Q: A phenylalanine sits on a helix among charged residues at this site on diaminopimelate epimerase, from Pseudomonadota. The binder is a 74-residue minibinder.

The target sequence is: MRIGIVKCHGSGNDFPMIDGRQVTMTDDYWSGVAVALADRAGPVGGDGLLVLTSGGGGDFGMRMWNPDGSEAETCLNGLRCVARWGMEQHAFLTADVKLKTSSARVARVDDLAPGVATIREEVGPADLQLSYWPMNIGQDELVDEVCDRLPSTRAFTAIGMPNPHLVAFVDRIDDAELEAIGRFCEGRPRVLPNRANVSFVELRGTSDLFVRTFERGVGLTNSCGSAMAAAAYAACLTGRRAYDAPMTVYNAGGLVRATADGGGDVAIEGNATFEWRGEIEVDPARETARDLEIIERYEDEVAAWDAVVEGMVVPPRSDMPDGPLSTATSQQAGKSSYLSPEGERGGRGGRGGKISWDGFSAVTPGSIGKE

The starting binder is: MKSEKSKLLEGEEEFPPEERLKRRLMLFRAHVENRLEDIEEGDPDSEEFKLEMKIYLELFAIQIKEMLEIAKEI

The two are predicted to dock like this:
């Protein structure tokens, strides 16, 4: 079956995207298409498949499949791509997008940088109740607290957005520590029988954040949209950042703008970059694809996003002086005192397309999870 | 209401290093006790159990390093 596709990404989380309104397929066929097209050893590759659908009560809809053919609930990075595509086809500046079990309000907004198509998406409300996860610690909420049931000395804030996020503010992110806590949570311990995402967050400058996330079911990733929303809300909830004020949230895959309100809603504004469009022959039953024909490459858009990532200067850690060797040792969270005495210099080093806080480049933006 | 153990590190920057170390040792003891409970209930032949053992030791090593940094102030 020959299908038109657009290759796209949000914050480096990349996908083949199909207009499913022009094709009648069952969920089983979409599952097979996802395995075929997301296979990075095949002609396309990606972190999953995005399908633009009929609205069913919204202006249009989105469905998403993981590379293993299972259906995903949602992905904020992917939603920005579908939202851009659907809004452009209908000449809309705002839309209500029907998701599998929910809906999302989206808007085209001013570009983050010249030539970077930017979409706002509304996320939330945040849910602090632990019983839904569950997180079994004998209390209703966990807000900026050391939890003895987690083998960690970090203070965590537990936020549903709507998936479960454990967020810790640290002076300096240690990827090995984050991975160890994340792998503990992946083991379905009695405290977290359904696991959780784990994020470490650095305060940067006066209003910004740098986030690393170990995603549930995925591992350490370059970008996770719901984790960035949870981090932004946690920063406001714990008094580290102001509600109703935009902040830039940086990660290894790029940046978004985030604004959290006191009711628990978060507006995320991020890129929706199209890389190319083409046609391909897909055999969903065999889970294979062949004969990719690229019709158009969006080289200006790719270059615009590459310039953002390559030109990005992540603000210094909150209590760093202006020197390149200075590191953050304190923060706004005076009620919690887990700051390390010294940090390392942050910021970009090396080649473009990636954020590096100690000269280290991420291997691929496409390793981002689906939650 | 927070558990008594969840309060161990609350405000710890205001304590002398000896008290900070003591509180971290008490929390570390709780983590070891929780792990021993997991071991008693786990299947020692399962791959999940073997992986959890290694992960706990990695996390314990991180906590020991933090306590060693505090000890330098004594």
């Amino acid at each position: 079956m020959r299908i038109g596709i657009v290759k796209c990404h949000g914050s480096g989380n990349d996908f083949p995207m199909i207009d499913g309104r022009q094709v009648t397929m069952t969920d089983d066929y979409w599952s097979g298409v996802a395995v075929a097209l997301a296979d990075r050893a095949g002609p396309v590759g990606g972190d999953g498949l995005l399908v633009l659908t009929s609205g069913g009560g919204g202006d249009f809809g989105m469905r998403m499949w993981n590379p293993d053919g299972s259906e995903a609930e949602t992905c904020l990075n992917g939603l920005r791509c579908v939202a851009r595509w659907g809004m452009e086809q209908h000449a809309f500046l705002t839309a209500d997008v029907k998701l599998k079990t929910s809906s999302a309000r989206v808007a085209r907004v001013d570009d983050l940088a010249p030539g970077v198509a930017t979409i706002r998406e509304e996320v939330g409300p945040a849910d602090l109740q632990l019983s839904y996860w569950p997180m079994n610690i004998g209390q209703d909420e966990l807000v900026d607290e050391v939890c003895d049931r987690l083998p960690s000395t970090r203070a965590f804030t537990a936020i549903g957005m709507p998936n479960p996020h454990l967020v810790a503010f640290v002076d300096r992110i240690d990827d090995a520590e984050l991975e160890a806590i994340g792998r503990f949570c992946e083991g379905r311990p009695r405290v977290l029988p359904n696991r959780a995402n784990v994020s470490f967050v650095e305060l940067r400058g006066t209003s910004d954040l740098f986030v690393r996330t170990f995603e549930r079911g995925v591992g350490l990733t370059n970008s996770c949209g719901s984790a960035m929303a949870a981090a932004a809300y946690a920063a406001c909830l714990t008094g580290r950042r102001a509600y109703d004020a935009p902040m830039t949230v940086y990660n290894a895959g790029g940046l978004v703008r985030a604004t959290a309100d006191g009711g628990g809603d978060v507006a995320i504004e991020g890129n929706a970059t199209f890389e190319w469009r083409g046609e391909i022959e897909v055999d969903p039953a065999r889970e294979t694809a062949r004969d990719l024909e690229i019709i158009e490459r969006y080289e200006d858009e790719v270059a615009a996003w590459d310039a953002v990532v390559e030109g990005m200067v992540v603000p210094p850690r909150s209590d760093m002086p202006d020197g390149p060797l200075s590191t953050a040792t304190s923060q706004q969270a005076g009620k919690s005192s887990y700051l390390s005495p010294e940090g390392e210099r942050g910021g970009r080093g090396g080649r473009g397309g990636k954020i590096s806080w100690d000269g280290f480049s991420a291997v691929t933006p496409g390793s981002i999870g689906k939650e | 209401m927070k558990s008594e153990k969840s309060k161990l590190l609350e405000g710890e920057e205001e304590f002398p290093p000896e008290e900070r170390l003591k509180r971290r040792l008490m929390l570390f003891r709780a983590h070891v006790e929780n792990r021993l409970e997991d071991i008693e209930e786990g299947d020692p032949d399962s791959e999940e159990f073997k992986l959890e053992m290694k992960i706990y030791l990695e996390l314990f090593a991180i906590q020991i390093k933090e306590m060693l940094e505090i000890a330098k102030e004594i």

How do they meet?

A: All structures and outcomes here are model predictions, untested by experiment. That phenylalanine, F184, lies against I55 and Y56 in the binder's helix 3. Binder helix 2 runs along the target loop bearing D148, R149 and P151, and forms salt bridges with target R149 and R190. Each trial mutates the baseline, the best design so far.

Q: What happens in the first trial, E13D+N34A+I55G?

A: It is predicted to weaken binding greatly, so the baseline stays. In helix 2, alanine loses N34's hydrogen bonds to target R149 and the D148 backbone, and only rests against D148. Glycine gives up I55's packing against target R183 and F184, and the binder moves. Loop position 13 has no lasting contact either way. No single mutation can be blamed.

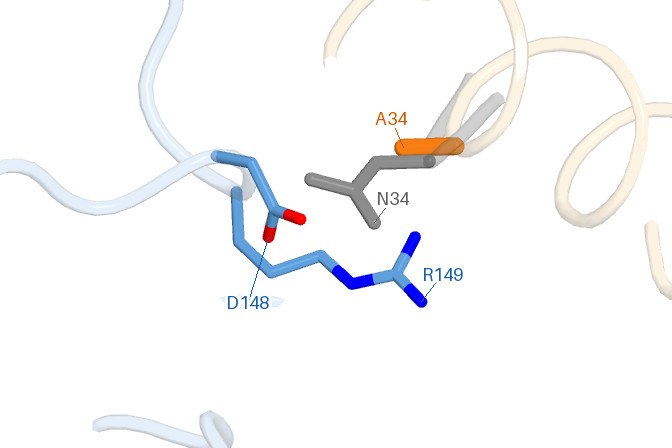
N34A near target D148 and R149, with the old binder overlaid on the new pose; the old side chain is gray, the new one orange and target residues blue. These views use one predicted model apiece and draw its polar contacts as dashes; the text counts only contacts that most of the models share.

Q: And E10V?

A: Computed binding is essentially unchanged, and the mutation is not kept. Neither glutamate nor valine in this binder loop holds on to the target, which may explain the indifference.

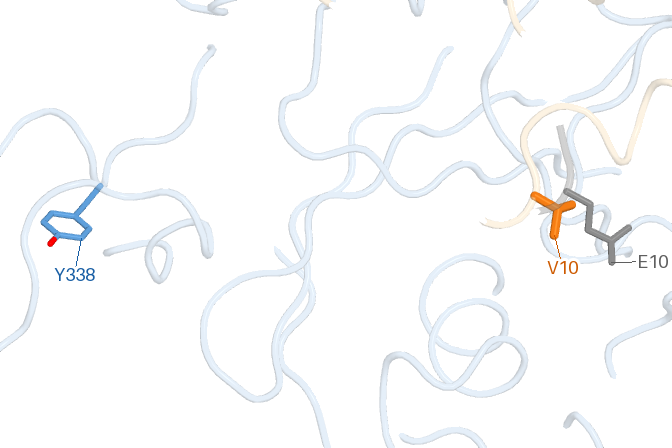
E10V, shown with target Y338.

Q: What does Q63V do?

A: It comes out far behind in the prediction. In helix 3, Q63 hydrogen-bonds to the backbone of target P151 and lies against T153. With valine, the binder has no reliable placement. Valine is shorter and has no polar group, so the missing hydrogen bond is a likely cause.

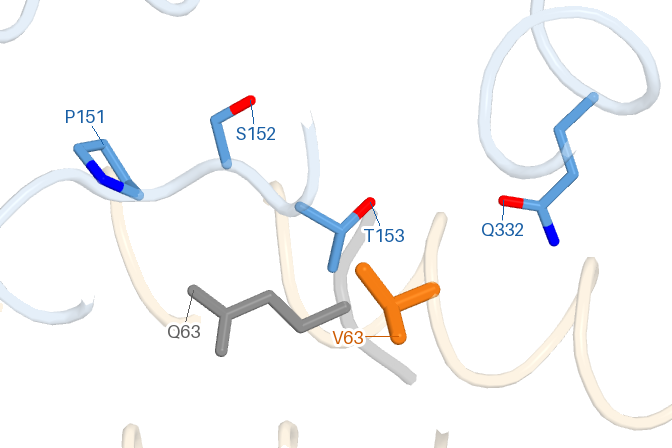
Q63V, with target P151, S152, T153 and Q332.

Q: How does E13K+E52M fare?

A: The pair is predicted to strengthen binding and becomes the baseline. In helix 3, E52 only grazes target G187, whereas methionine settles against both G187 and F184 as the binder adjusts its position. Loop residue K13 gains a salt bridge with target D322. A flexible nonpolar chain plausibly suits the aromatic ring better than a carboxylate, but either mutation could be responsible.

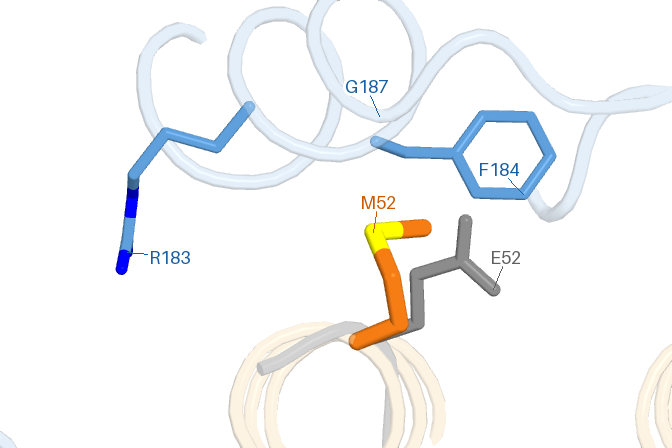
E52M beside target R183, F184 and G187, with the old binder overlaid on the new pose.

Q: What about L9A+R29L+I62P?

A: Computed binding goes down sharply, with no dependable pose, and the baseline stands. Before the change, L9 in helix 1 touches target T153, I62 in helix 3 touches target E177, and R29 in helix 2 has no persistent partner. Proline disrupts helical hydrogen bonding, making it a suspect, though the trial does not isolate it.

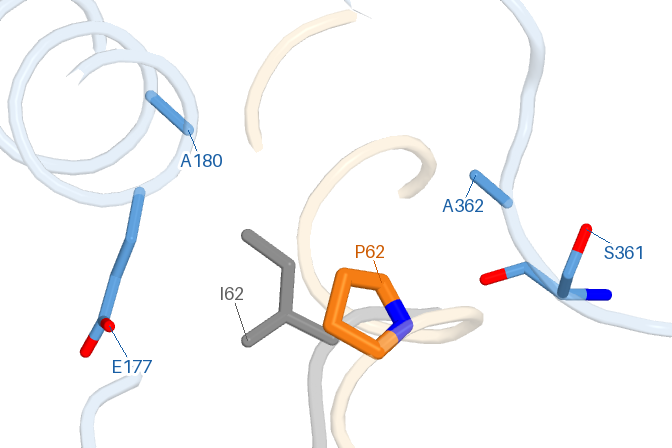
I62P with target E177, A180, S361 and A362, the variant overlaid on the earlier design's pose.

Q: What is the result of E66A?

A: It is predicted to diminish binding greatly and is dropped. In helix 3, E66 hydrogen-bonds to target T153 while sitting near the like charge of target E177. Alanine loses contact, and the binder adopts a different pose. The hydrogen bond seems to be worth more than relief from the repulsion.

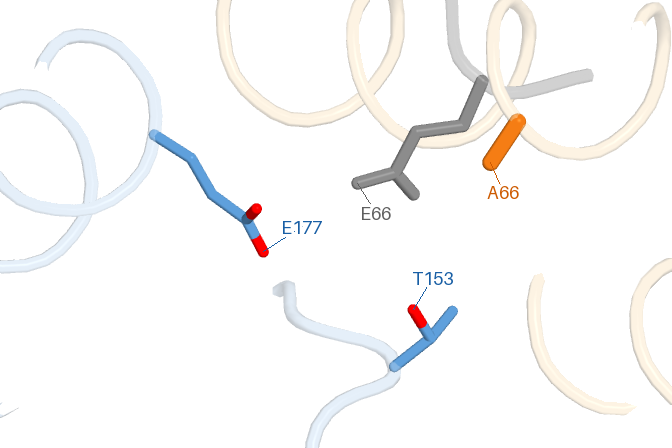
E66A, with target T153 and E177.

Q: And I55G on its own?

A: It comes out ahead in the prediction and joins the baseline. Isoleucine's packing against target R183 and F184 gives way to glancing contact with those residues and A180. The binder repositions, and its E48 now meets target G187 and forms a salt bridge with R188, while E66 is no longer close to target E177. Removing bulk may let helix 3 seat better. The first trial's loss may therefore stem from the other mutations there, or from the different baseline.

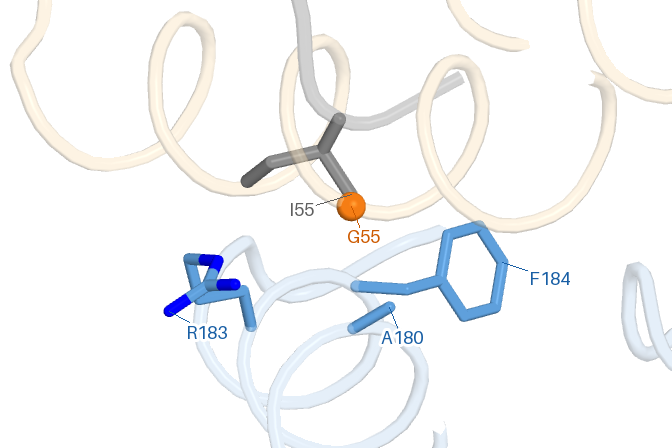
I55G, with target A180, R183 and F184.

Q: How does K5N+E48W+I62G turn out?

A: Computed binding falls steeply, so none is kept. In helix 1, N5 retains K5's contact with target D148 and adds a hydrogen bond. Tryptophan at 48 lies along target E186, G187 and R188 but forfeits the salt bridge, and glycine at 62 loses target E177. Binder L51 and K54 also leave target R183, and binder E58 leaves target A180. Together, the mutations appear to unseat helix 3.

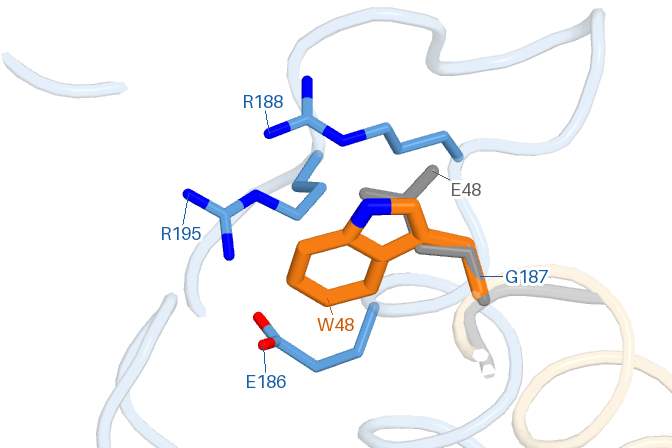
E48W with target E186, G187, R188 and R195, the old binder overlaid on the new pose.

Q: What comes of N34D+D38E+A61E?

A: This set is predicted to boost binding and is carried forward. D34 trades asparagine's hydrogen bonds for a salt bridge with target R149, while binder E37 loses its own bridge to that arginine in the adjusted pose. E38 gives up D38's hydrogen bond to the target R190 backbone and only brushes F184, P189 and R190. Position 61 in helix 3 stays out of contact. The new charge pair is a plausible contributor, but it is not tested alone.

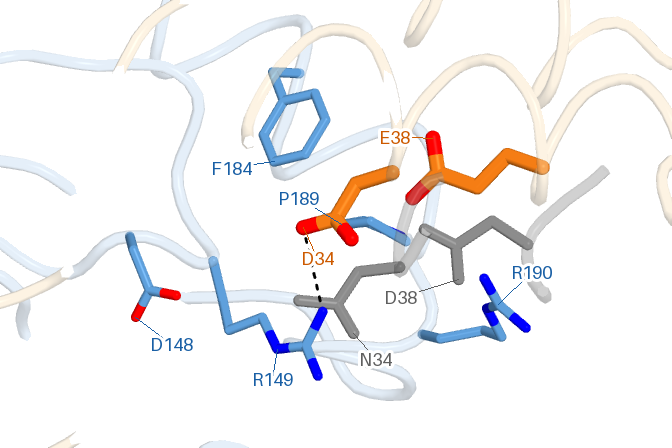
N34D and D38E, with target D148, R149, F184, P189 and R190.

Q: And K13D+E38D+M52A?

A: The prediction comes out about level, and the baseline is retained. D38 forms a salt bridge with target R190, while A52 keeps methionine's contacts with target F184 and G187 but loses P189. K13 has no stable partner in this baseline, and neither does D13. Gains and losses may cancel, or each may be minor.

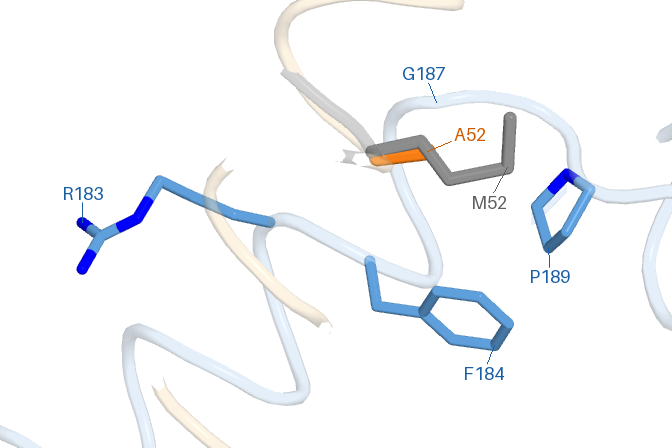
M52A, with target R183, F184, G187 and P189.

Q: What does E12M do?

A: It is predicted to weaken binding substantially and is not adopted. Neither residue at this loop position makes lasting contact. Elsewhere, binder S3 and K5 gain hydrogen bonds to the target backbone, while binder K2 loses target E145, and binder L27 and H31 stop packing against target D148. These contacts do not clearly explain so large a drop.

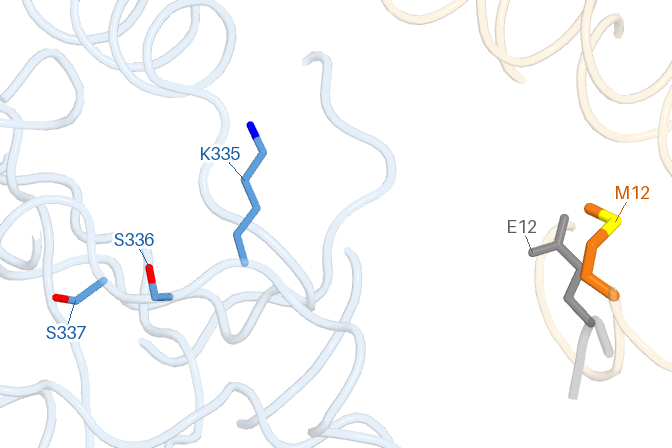
E12M, with target K335, S336 and S337.

Q: How about H31N?

A: Computed binding holds roughly steady, so the baseline keeps histidine. In helix 2, H31 lies against target D148, P151 and S152 and hydrogen-bonds to the L150 backbone. Asparagine retains only P151, but the binder moves and its S3 and K5 gain hydrogen bonds to target V146 and D148, perhaps compensating.

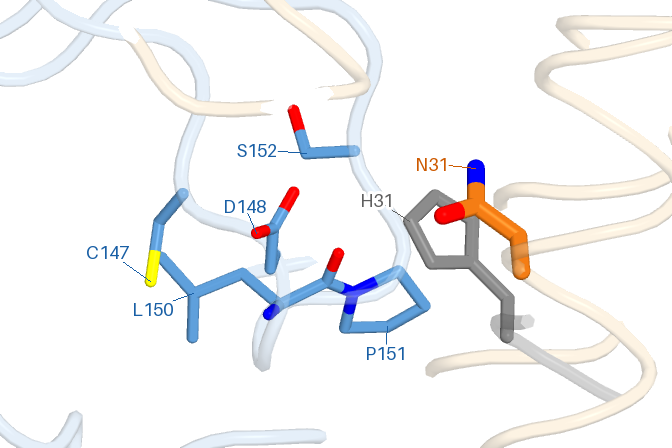
H31N, with target C147, D148, L150, P151 and S152.

Q: What happens with M52H+Q63W?

A: It finishes far behind in the prediction, with no trustworthy placement, and is discarded. The mutations replace M52, which covers target F184, G187 and P189, and Q63, which bonds to the target P151 backbone. Like valine, tryptophan may be unable to reproduce that hydrogen bond, although H52 could also contribute.

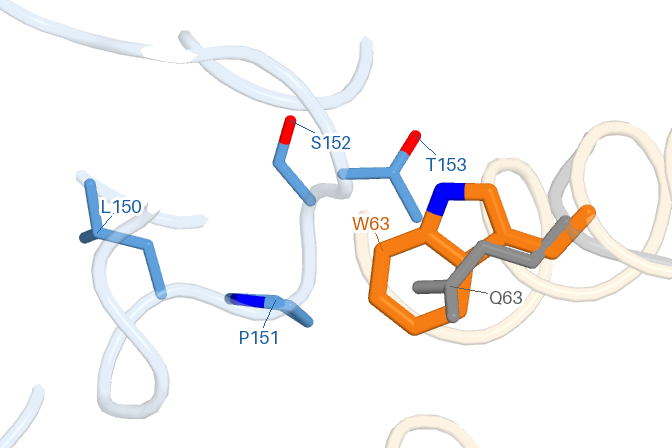
Q63W with target L150, P151, S152 and T153, the variant overlaid on the earlier design's pose.

Q: Which design is best overall?

A: The one carrying E13K+N34D+D38E+E52M+I55G+A61E. It comes out far ahead of the start in the prediction, with a confidently modelled interface.

Its sequence is: MKSEKSKLLEGEKEFPPEERLKRRLMLFRAHVEDRLEEIEEGDPDSEEFKLMMKGYLELFEIQIKEMLEIAKEI

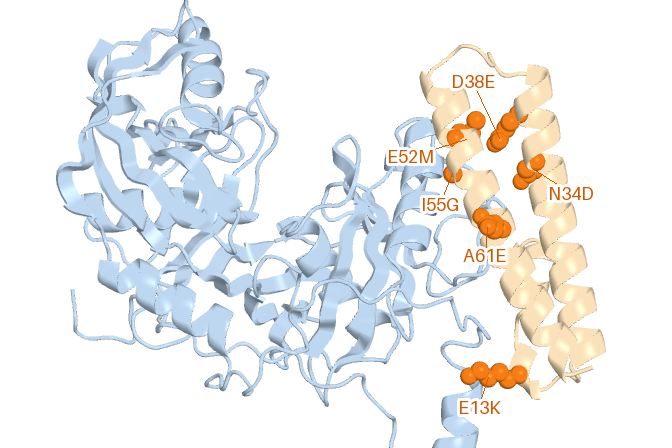
The whole final complex, with the target pale blue, the binder pale orange and side chains that differ from the start as orange spheres.

Q: What does this target want from a binder?

A: The predictions favor binder Q63 and E66 as hydrogen-bonding partners for the target's P151 backbone and T153, and glycine over isoleucine at 55, opposite target R183 and F184. The best design also covers the target's nonpolar patch around P151, A180, I181 and F184 with M52, Y56 and L59, though these are not tested singly. Its acidic residues meet the target's arginines: D34 with R149, E37 and E41 with R190, E48 with R188, and E58 with R183.

Binder positions 10 and 31 tolerate the substitutions tried. The predictions argue against nonpolar replacements at 63 or 66, against methionine at 12 and, less certainly, against proline or glycine at 62 and losing the charge at 48.